The target is an SH3 domain-containing protein from Methylobacteriaceae, and the binder is a helical miniprotein of 69 residues.

Target sequence: MASPLSHRVIASAVMVLGCAAPARATIDSCAEVRRTPDGFLNLRIGPGAGFEAVLKLFPGDQLWVDTATCETRRGIAACDPTGTWWHVVSVRRLDAGTKSYTRGWAHRRFLAPTPCPGD

Starting binder: QSKEEQIDYLQAGGQSKEVFIKRAKKLFKATLKDPKLLKKLMSALENYAKTDKGVKKVYEELLKEKKSQ

The target site combines strand residues, including Asn42, Arg44, Trp85 and His107, with loops carrying Thr36 to Phe40, Gly48 to Gly50, and Arg109 and Phe110. The binder meets it mainly through helix 1 and the following loop. All structures and binding effects here are computed predictions, not laboratory measurements.

Each mutant is built on, and compared with, the working design: the best binder so far, initially the starting one.

## Mutant 1

Is predicted binding preserved, improved or reduced following Q11V+A12Y+R23M?

Result: Reduced, and the binder docks differently.

Binder Gln11 packs on target Trp85 and hydrogen-bonds through its backbone to Arg44; valine makes no lasting contact. Binder Ala12 sits against target His107 and Phe110, whereas tyrosine lies against Arg74 and Ile76. Binder Arg23, in helix 2, trades its salt bridge with target Asp38 for methionine packing on Ile45 and Val54. Tyrosine may be too large for alanine's place, but no mutation is tested alone.

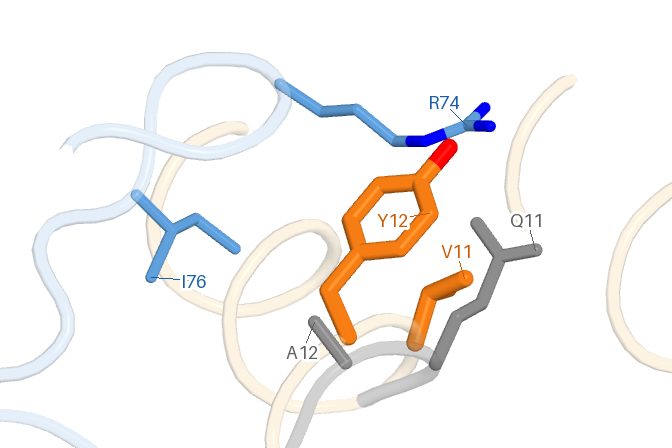
A12Y and Q11V near target Arg74 and Ile76, with the old binder laid onto the new pose; old side chains are gray, new ones orange and target residues blue. Each close-up shows one of several predicted models, with close polar atoms joined by dashes; only those that persist from model to model count as bonds in the text.

## Mutant 2

If E5K+D8E+F20Y were made, would predicted binding suffer?

Result: Yes, severely.

No reliable docking emerges. In the working design, Glu5 and Asp8 of helix 1 both lie against target Arg109 and Phe110, while Phe20 of helix 2 touches target Ala49. Lysine could repel the arginine and a longer acid could misalign Asp8's salt bridge to it, though the effects cannot be separated.

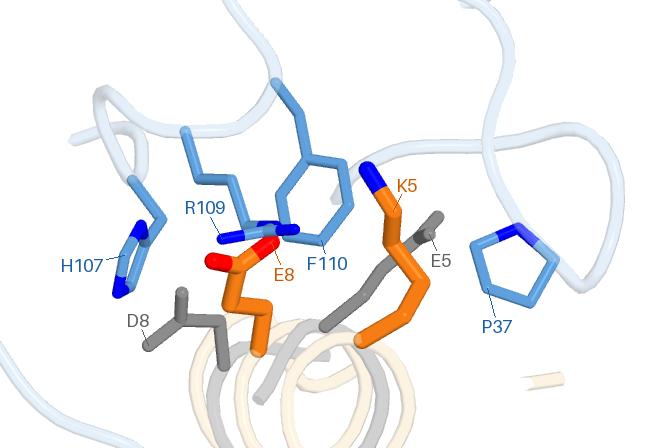
D8E and E5K laid onto the earlier pose, near target His107, Arg109 and Phe110.

## Mutant 3

Is D8Y expected to bind more tightly or more loosely than the working design?

Result: Far more loosely.

Binder Asp8 packs among target His107, Arg109 and Phe110 and pairs its charge with the arginine. Tyrosine removes that charge and adds a bulky ring. Either change could explain why the model cannot place this binder with confidence.

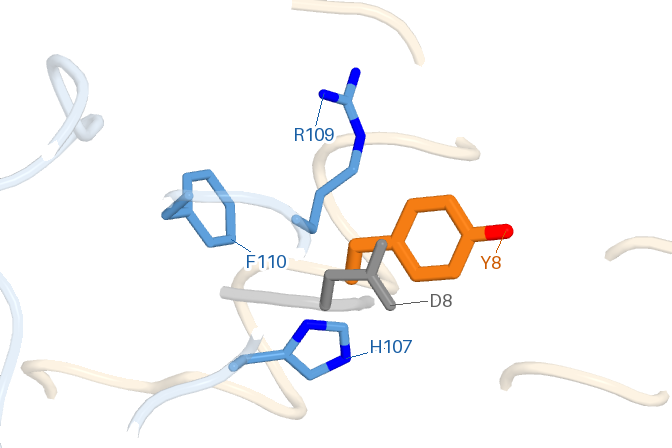
D8Y beside target His107, Arg109 and Phe110.

## Mutant 4

Does E5P preserve, improve or reduce computed binding?

Result: It reduces it sharply.

Binder Glu5 rests on target Arg109 and Phe110; with proline, the complex becomes uncertain. Proline lacks a backbone amide hydrogen and restricts the chain's geometry, so it may distort the beginning of helix 1.

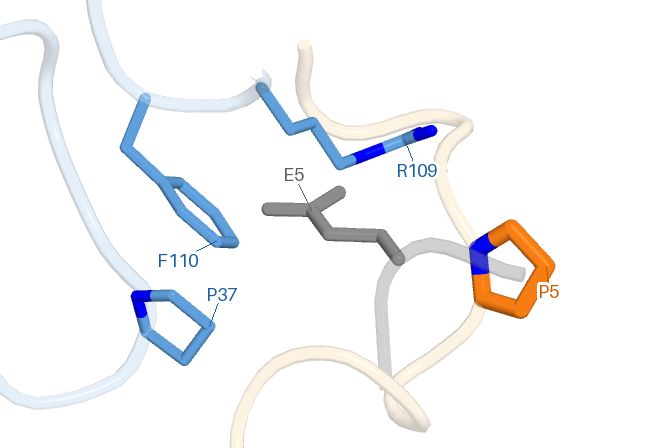
E5P laid onto the earlier pose, near target Pro37, Arg109 and Phe110.

## Mutant 5

Would predicted binding suffer with S2T+Q11E+K53P?

Result: No, it would improve.

Binder Glu11 keeps glutamine's backbone hydrogen bond to target Arg44 and its packing on Trp85, and also reaches Ala49. Binder Gln15 now packs on target Phe40. Binder Thr2 only grazes target Arg109, as serine does, and position 53, in helix 4, has no persistent contact before or after.

Glutamate is a plausible contributor, being similar in shape to glutamine and acidic near an arginine, but the gain belongs to the combination. All three mutations enter the working design.

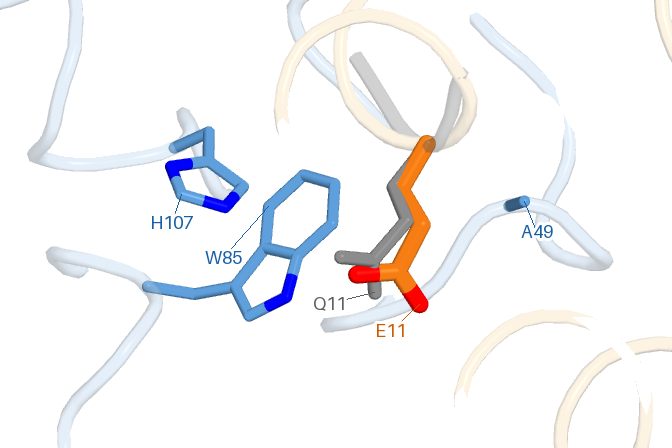
Q11E beside target Ala49, Trp85 and His107.

## Mutant 6

Should E5D+E11R+T51S bind more tightly or more loosely, according to the model?

Result: Much more loosely.

The binder's placement becomes unreliable. Aspartate shortens the side chain lying on target Arg109 and Phe110, and arginine at binder position 11 brings positive charge near target Arg44. Binder Thr51, in helix 3, only brushes target Gly50 beforehand. Repulsion is possible, though unproven.

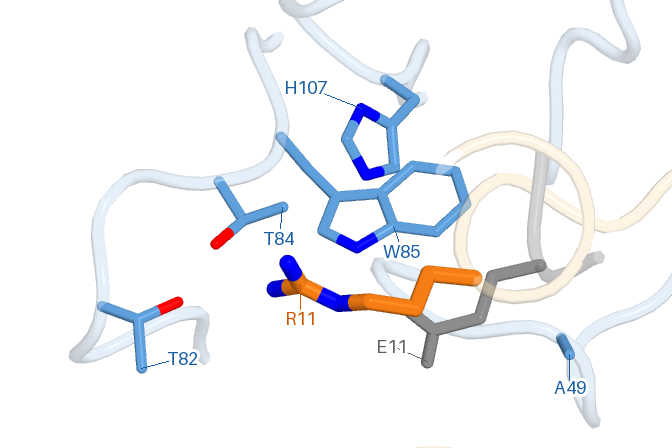
E11R laid onto the earlier pose, near target Ala49, Trp85 and His107.

## Mutant 7

Is modelled binding preserved, improved or reduced following Y9M?

Result: Greatly reduced.

Binder Tyr9, in helix 1, packs on target Thr36, Pro37, Asp38 and Phe110 and hydrogen-bonds to the backbone of Phe40. Methionine retains much of the packing but loses Thr36 and the hydrogen bond. Binder Glu5 also leaves target Phe110, and binder Glu11 loses target Arg44 and Ala49. Tyrosine's rigid ring and hydroxyl appear to position the whole helix in a way a flexible, greasy chain cannot.

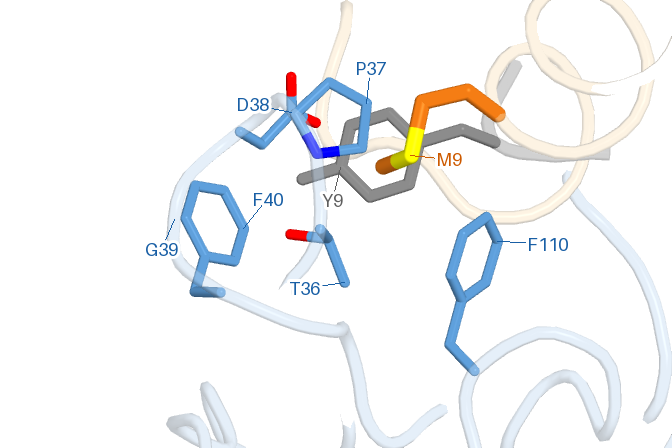
Y9M beside target Thr36 to Phe40 and Phe110.

## Mutant 8

If E4Q were made, would computed binding suffer?

Result: Yes, badly.

Binder Glu4, in helix 1, only skims target Arg109, and glutamine has no stable contact. Yet binder Glu5 loses target Arg109, Asp8 loses target His107, and Glu11 loses its bond to target Arg44. So faint an original contact hardly explains this; attraction between the acid and Arg109 may help orient the helix from a distance.

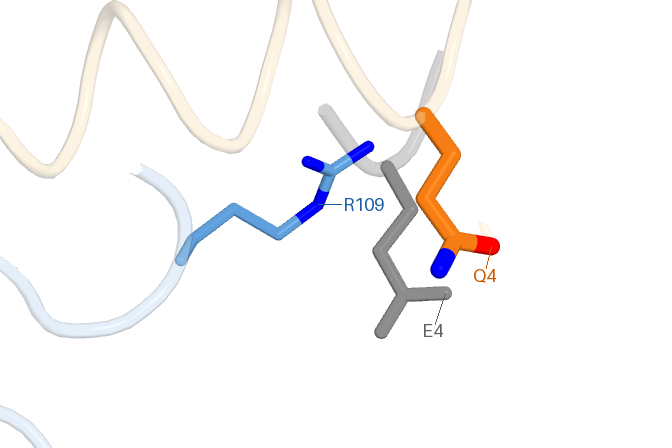
E4Q near target Arg109.

## Mutant 9

Is Y9L+E11G+G14S predicted to bind more tightly or more loosely?

Result: More loosely, by a wide margin.

No convincing complex forms in the model. Leucine cannot supply tyrosine's hydrogen bond to target Phe40, and glycine has no side chain to lay on target Trp85. Binder Gly14 bonds through its backbone to target Asn42, in a loop whose shape serine might disturb. Any of these could contribute.

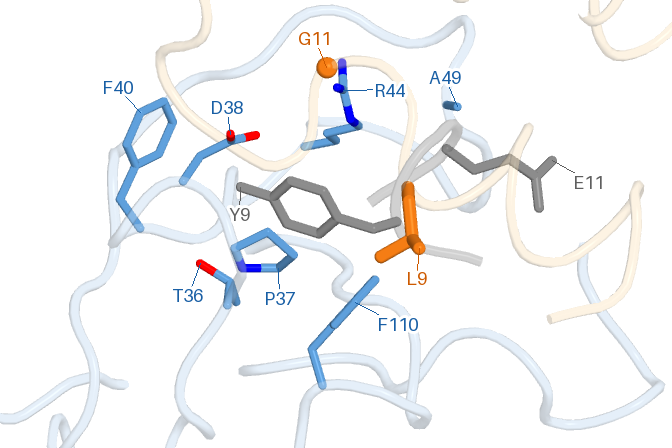
Y9L and E11G near target Pro37, Phe40, Arg44, Ala49 and Phe110.

## Mutant 10

Does E11F leave predicted binding preserved, improved or reduced?

Result: Strongly reduced.

Binder Glu11 lies against target Ala49 and Trp85. An aromatic partner for tryptophan sounds attractive, yet phenylalanine yields no dependable docking. The position seems to prefer a slender polar side chain to a broad hydrophobic ring.

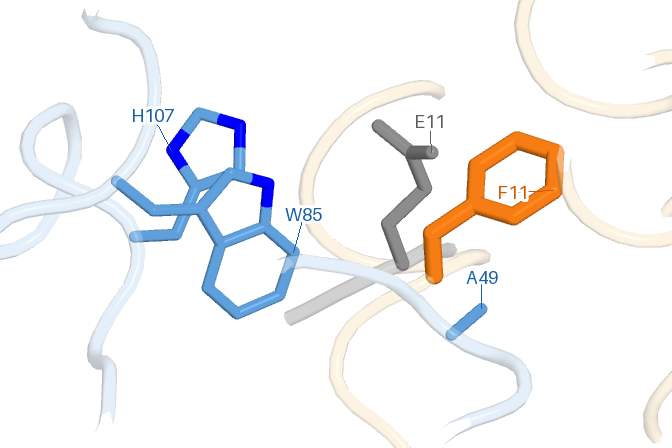
E11F laid onto the earlier pose, near target Ala49, Trp85 and His107.

## Mutant 11

Would D8R+A12E+T51F harm modelled binding?

Result: Yes, heavily.

The model settles on no trustworthy arrangement. Arginine replaces the acid paired with target Arg109. Glutamate adds bulk and charge where binder Ala12 fits against target His107 and Phe110 and makes a backbone-to-backbone hydrogen bond with Asn42. Phenylalanine enlarges a residue at the edge, by target Gly50. Repulsion and crowding are both plausible.

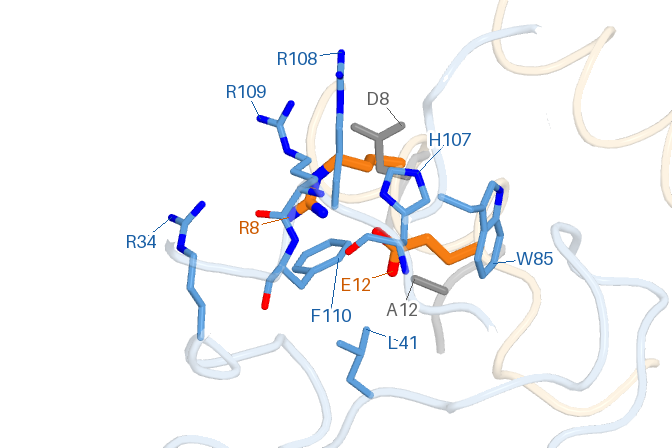
A12E and D8R laid onto the earlier pose, near target Leu41, His107, Arg109 and Phe110.

## Mutant 12

Is E5A expected to bind more tightly or more loosely than the working design?

Result: More tightly.

Alanine gives up glutamate's contact with target Phe110 but still packs on Arg109, and neighbouring binder Glu4 now forms a salt bridge with that arginine. The small side chain may leave room for this pairing, and alanine also favors helices. E5A joins the working design.

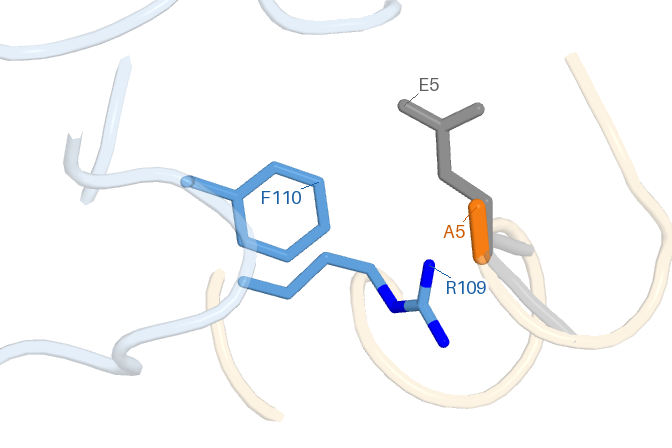
E5A beside target Arg109 and Phe110.

## Mutant 13

Is computed binding preserved, improved or reduced following Y9E+E11M+Q15M?

Result: Reduced, and drastically.

The docking is unresolved. Glutamate replaces the binder's tyrosine ring with a negative charge near target Asp38. Methionines replace the polar residues lying on target Trp85 and Phe40. Losing Tyr9 may be enough, given Y9M, but the methionines are not tested separately.

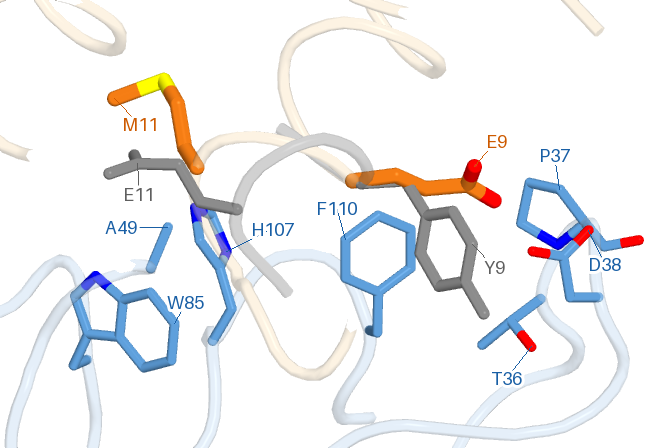
Y9E and E11M laid onto the earlier pose, near target Pro37, Asp38, Trp85 and Phe110.

## Mutant 14

If Y9F+F20Y+R23M were made, would predicted binding suffer?

Result: Yes, greatly.

Phenylalanine keeps the ring at binder position 9 but lacks the hydroxyl to bond with target Phe40. Tyr20 adds a hydroxyl near target Ala49, and Met23 cannot form the salt bridge to target Asp38. The model finds no secure fit, which suggests these polar links matter without showing which matters more.

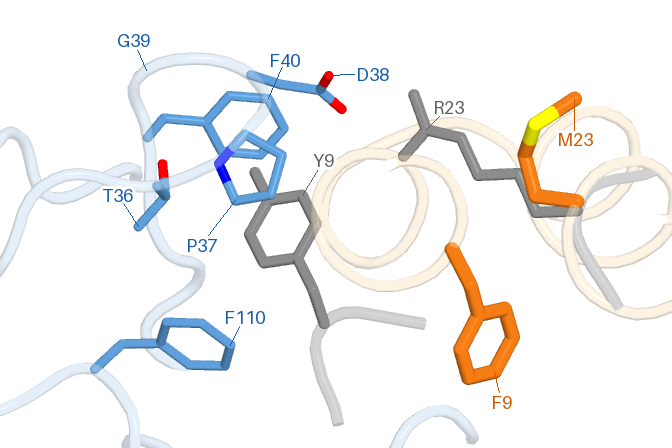
Y9F and R23M laid onto the earlier pose, near target Thr36 to Phe40 and Phe110.

## Mutant 15

Does the model have A5E+E11F+Q15L binding more tightly or more loosely?

Result: Far more loosely.

A5E undoes the helpful alanine beside target Arg109, and E11F repeats a mutation that is damaging alone. With the complex again poorly defined, little can be learned about leucine replacing the binder's loop residue Gln15 on target Phe40.

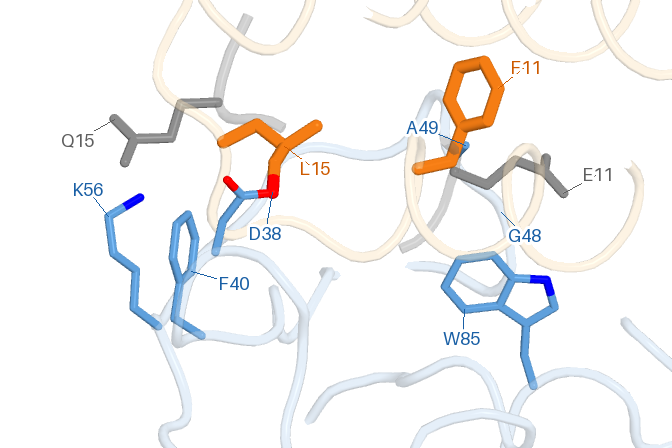
E11F and Q15L near target Phe40, Ala49 and Trp85.

## Mutant 16

Does A5Q preserve, improve or reduce predicted binding?

Result: It reduces it substantially.

Binder Ala5 packs on target Arg109, whereas glutamine merely brushes Phe110. Further along the helix, Glu11 loses target Trp85. Glutamine may share glutamate's awkward length here without its compensating attraction to the arginine.

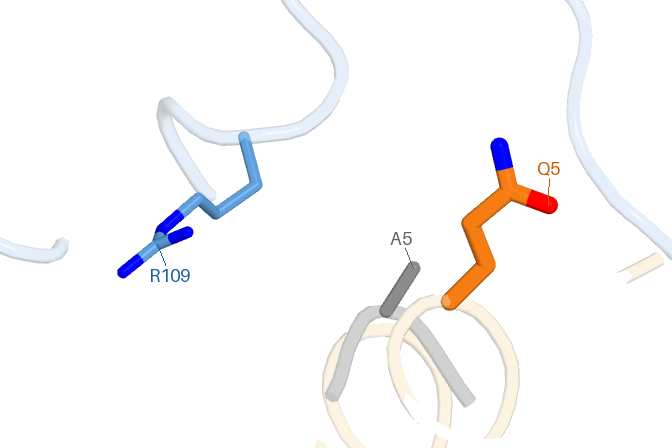
A5Q near target Arg109.

## Mutant 17

Would computed binding suffer with A5E+E11K+Q15L?

Result: Yes, very much.

The binder has no well-defined position. Glutamate again displaces the alanine on target Arg109, leucine replaces the glutamine on target Phe40, and lysine reverses the charge near target Arg44. This echoes the mutant containing E11R, though neither isolates the charge reversal.

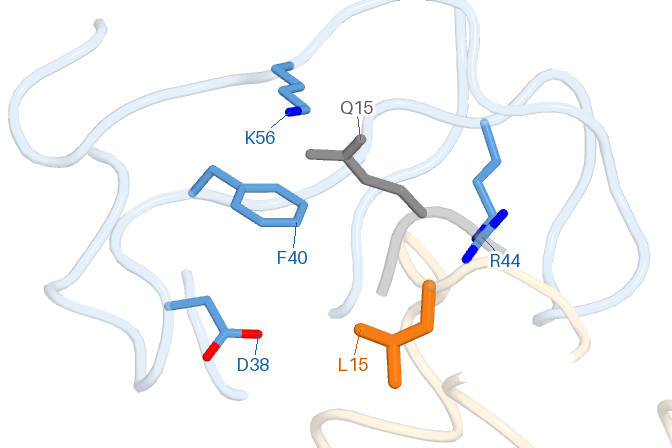
Q15L laid onto the earlier pose, near target Asp38, Phe40, Arg44 and Lys56.

## Mutant 18

Is Y9L+E11I+Y59F predicted to bind more tightly or more loosely?

Result: Much more loosely.

No credible docking remains. Leucine removes the ring and hydroxyl facing the target's Thr36 to Phe40 loop, while isoleucine puts a branched hydrophobic group by target Trp85. Binder Tyr59, in helix 4, has no regular target contact to lose, so suspicion falls mainly on the first two.

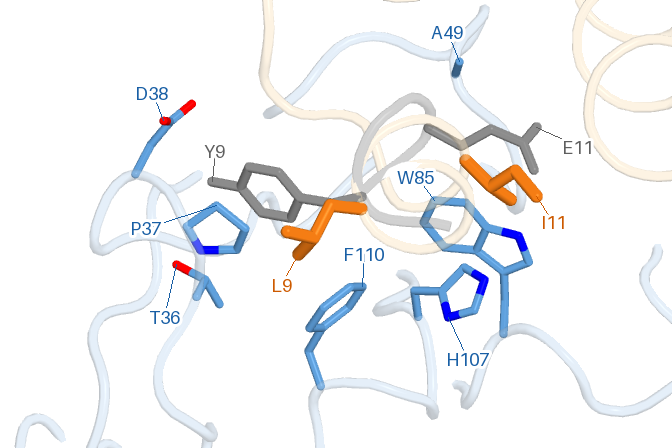
Y9L and E11I laid onto the earlier pose, near target Pro37, Asp38, Trp85 and Phe110.

## Mutant 19

Is predicted binding preserved, improved or reduced following E4R?

Result: Severely reduced.

Binder Glu4 forms a salt bridge with target Arg109; arginine makes no sustained contact. Binder Ala5 loses target Arg109 and Asp8 loses target His107, while the backbone bond to target Arg44 passes from Glu11 to Gln15. Together with E4Q, this suggests that negative charge at position 4 helps keep the helix seated.

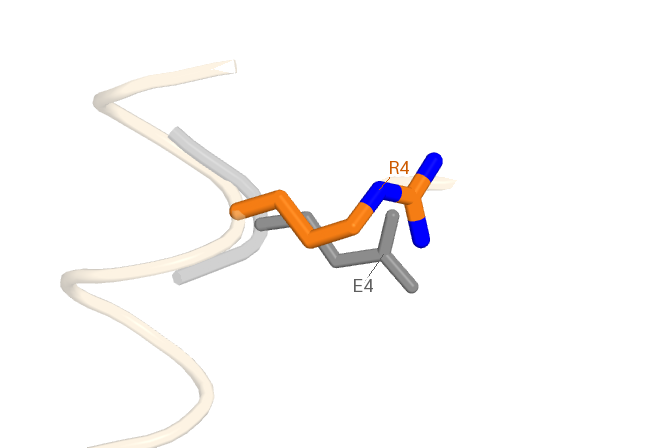
E4R, with the old binder laid onto the new pose and no target residue close enough to draw.

## What the target wants

The best design is mutant 12, carrying S2T+E5A+Q11E+K53P. Its modelled interface is confident, and it is predicted to bind far better than the starting binder.

Final binder: QTKEAQIDYLEAGGQSKEVFIKRAKKLFKATLKDPKLLKKLMSALENYAKTDPGVKKVYEELLKEKKSQ

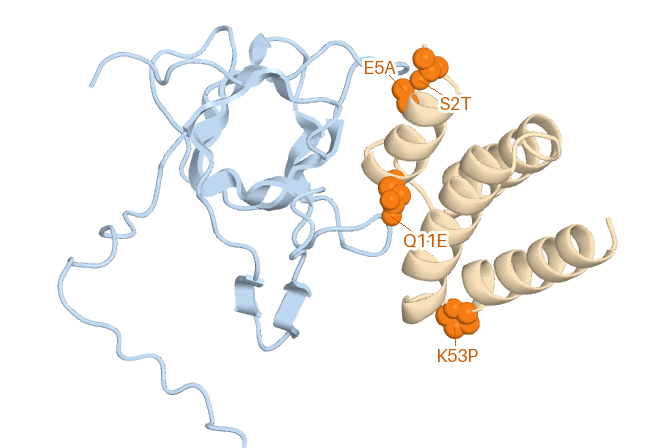
The final complex, with the target pale blue, the binder pale orange and side chains that differ from the start as orange spheres.

The predictions favor an interface carried by helix 1. Binder Glu4 and Asp8 supply acids for target Arg109, with a small alanine at position 5. Tyr9 offers a ring for target Pro37 and Phe110 and a hydrogen bond to the Phe40 backbone. Position 11 suits a slender polar residue against target Trp85, with glutamate in the best design.

Binder Ala12, Gly13 and Gly14 bring the backbone close enough to hydrogen-bond with target Asn42 and, through Gly13, Arg44, which argues for keeping them small. Binder Gln15 on target Phe40, Arg23 paired with target Asp38, and Phe20 and Tyr48 by target Ala49 complete the interface, although none of these supporting residues is tested alone.

The predictions disfavor removing the acid at position 4 or 8, putting proline or glutamine at 5, replacing Tyr9, and placing phenylalanine at 11. On the weaker evidence of combined mutations, they also discourage enlarging Ala12 and putting basic or other hydrophobic side chains at 11.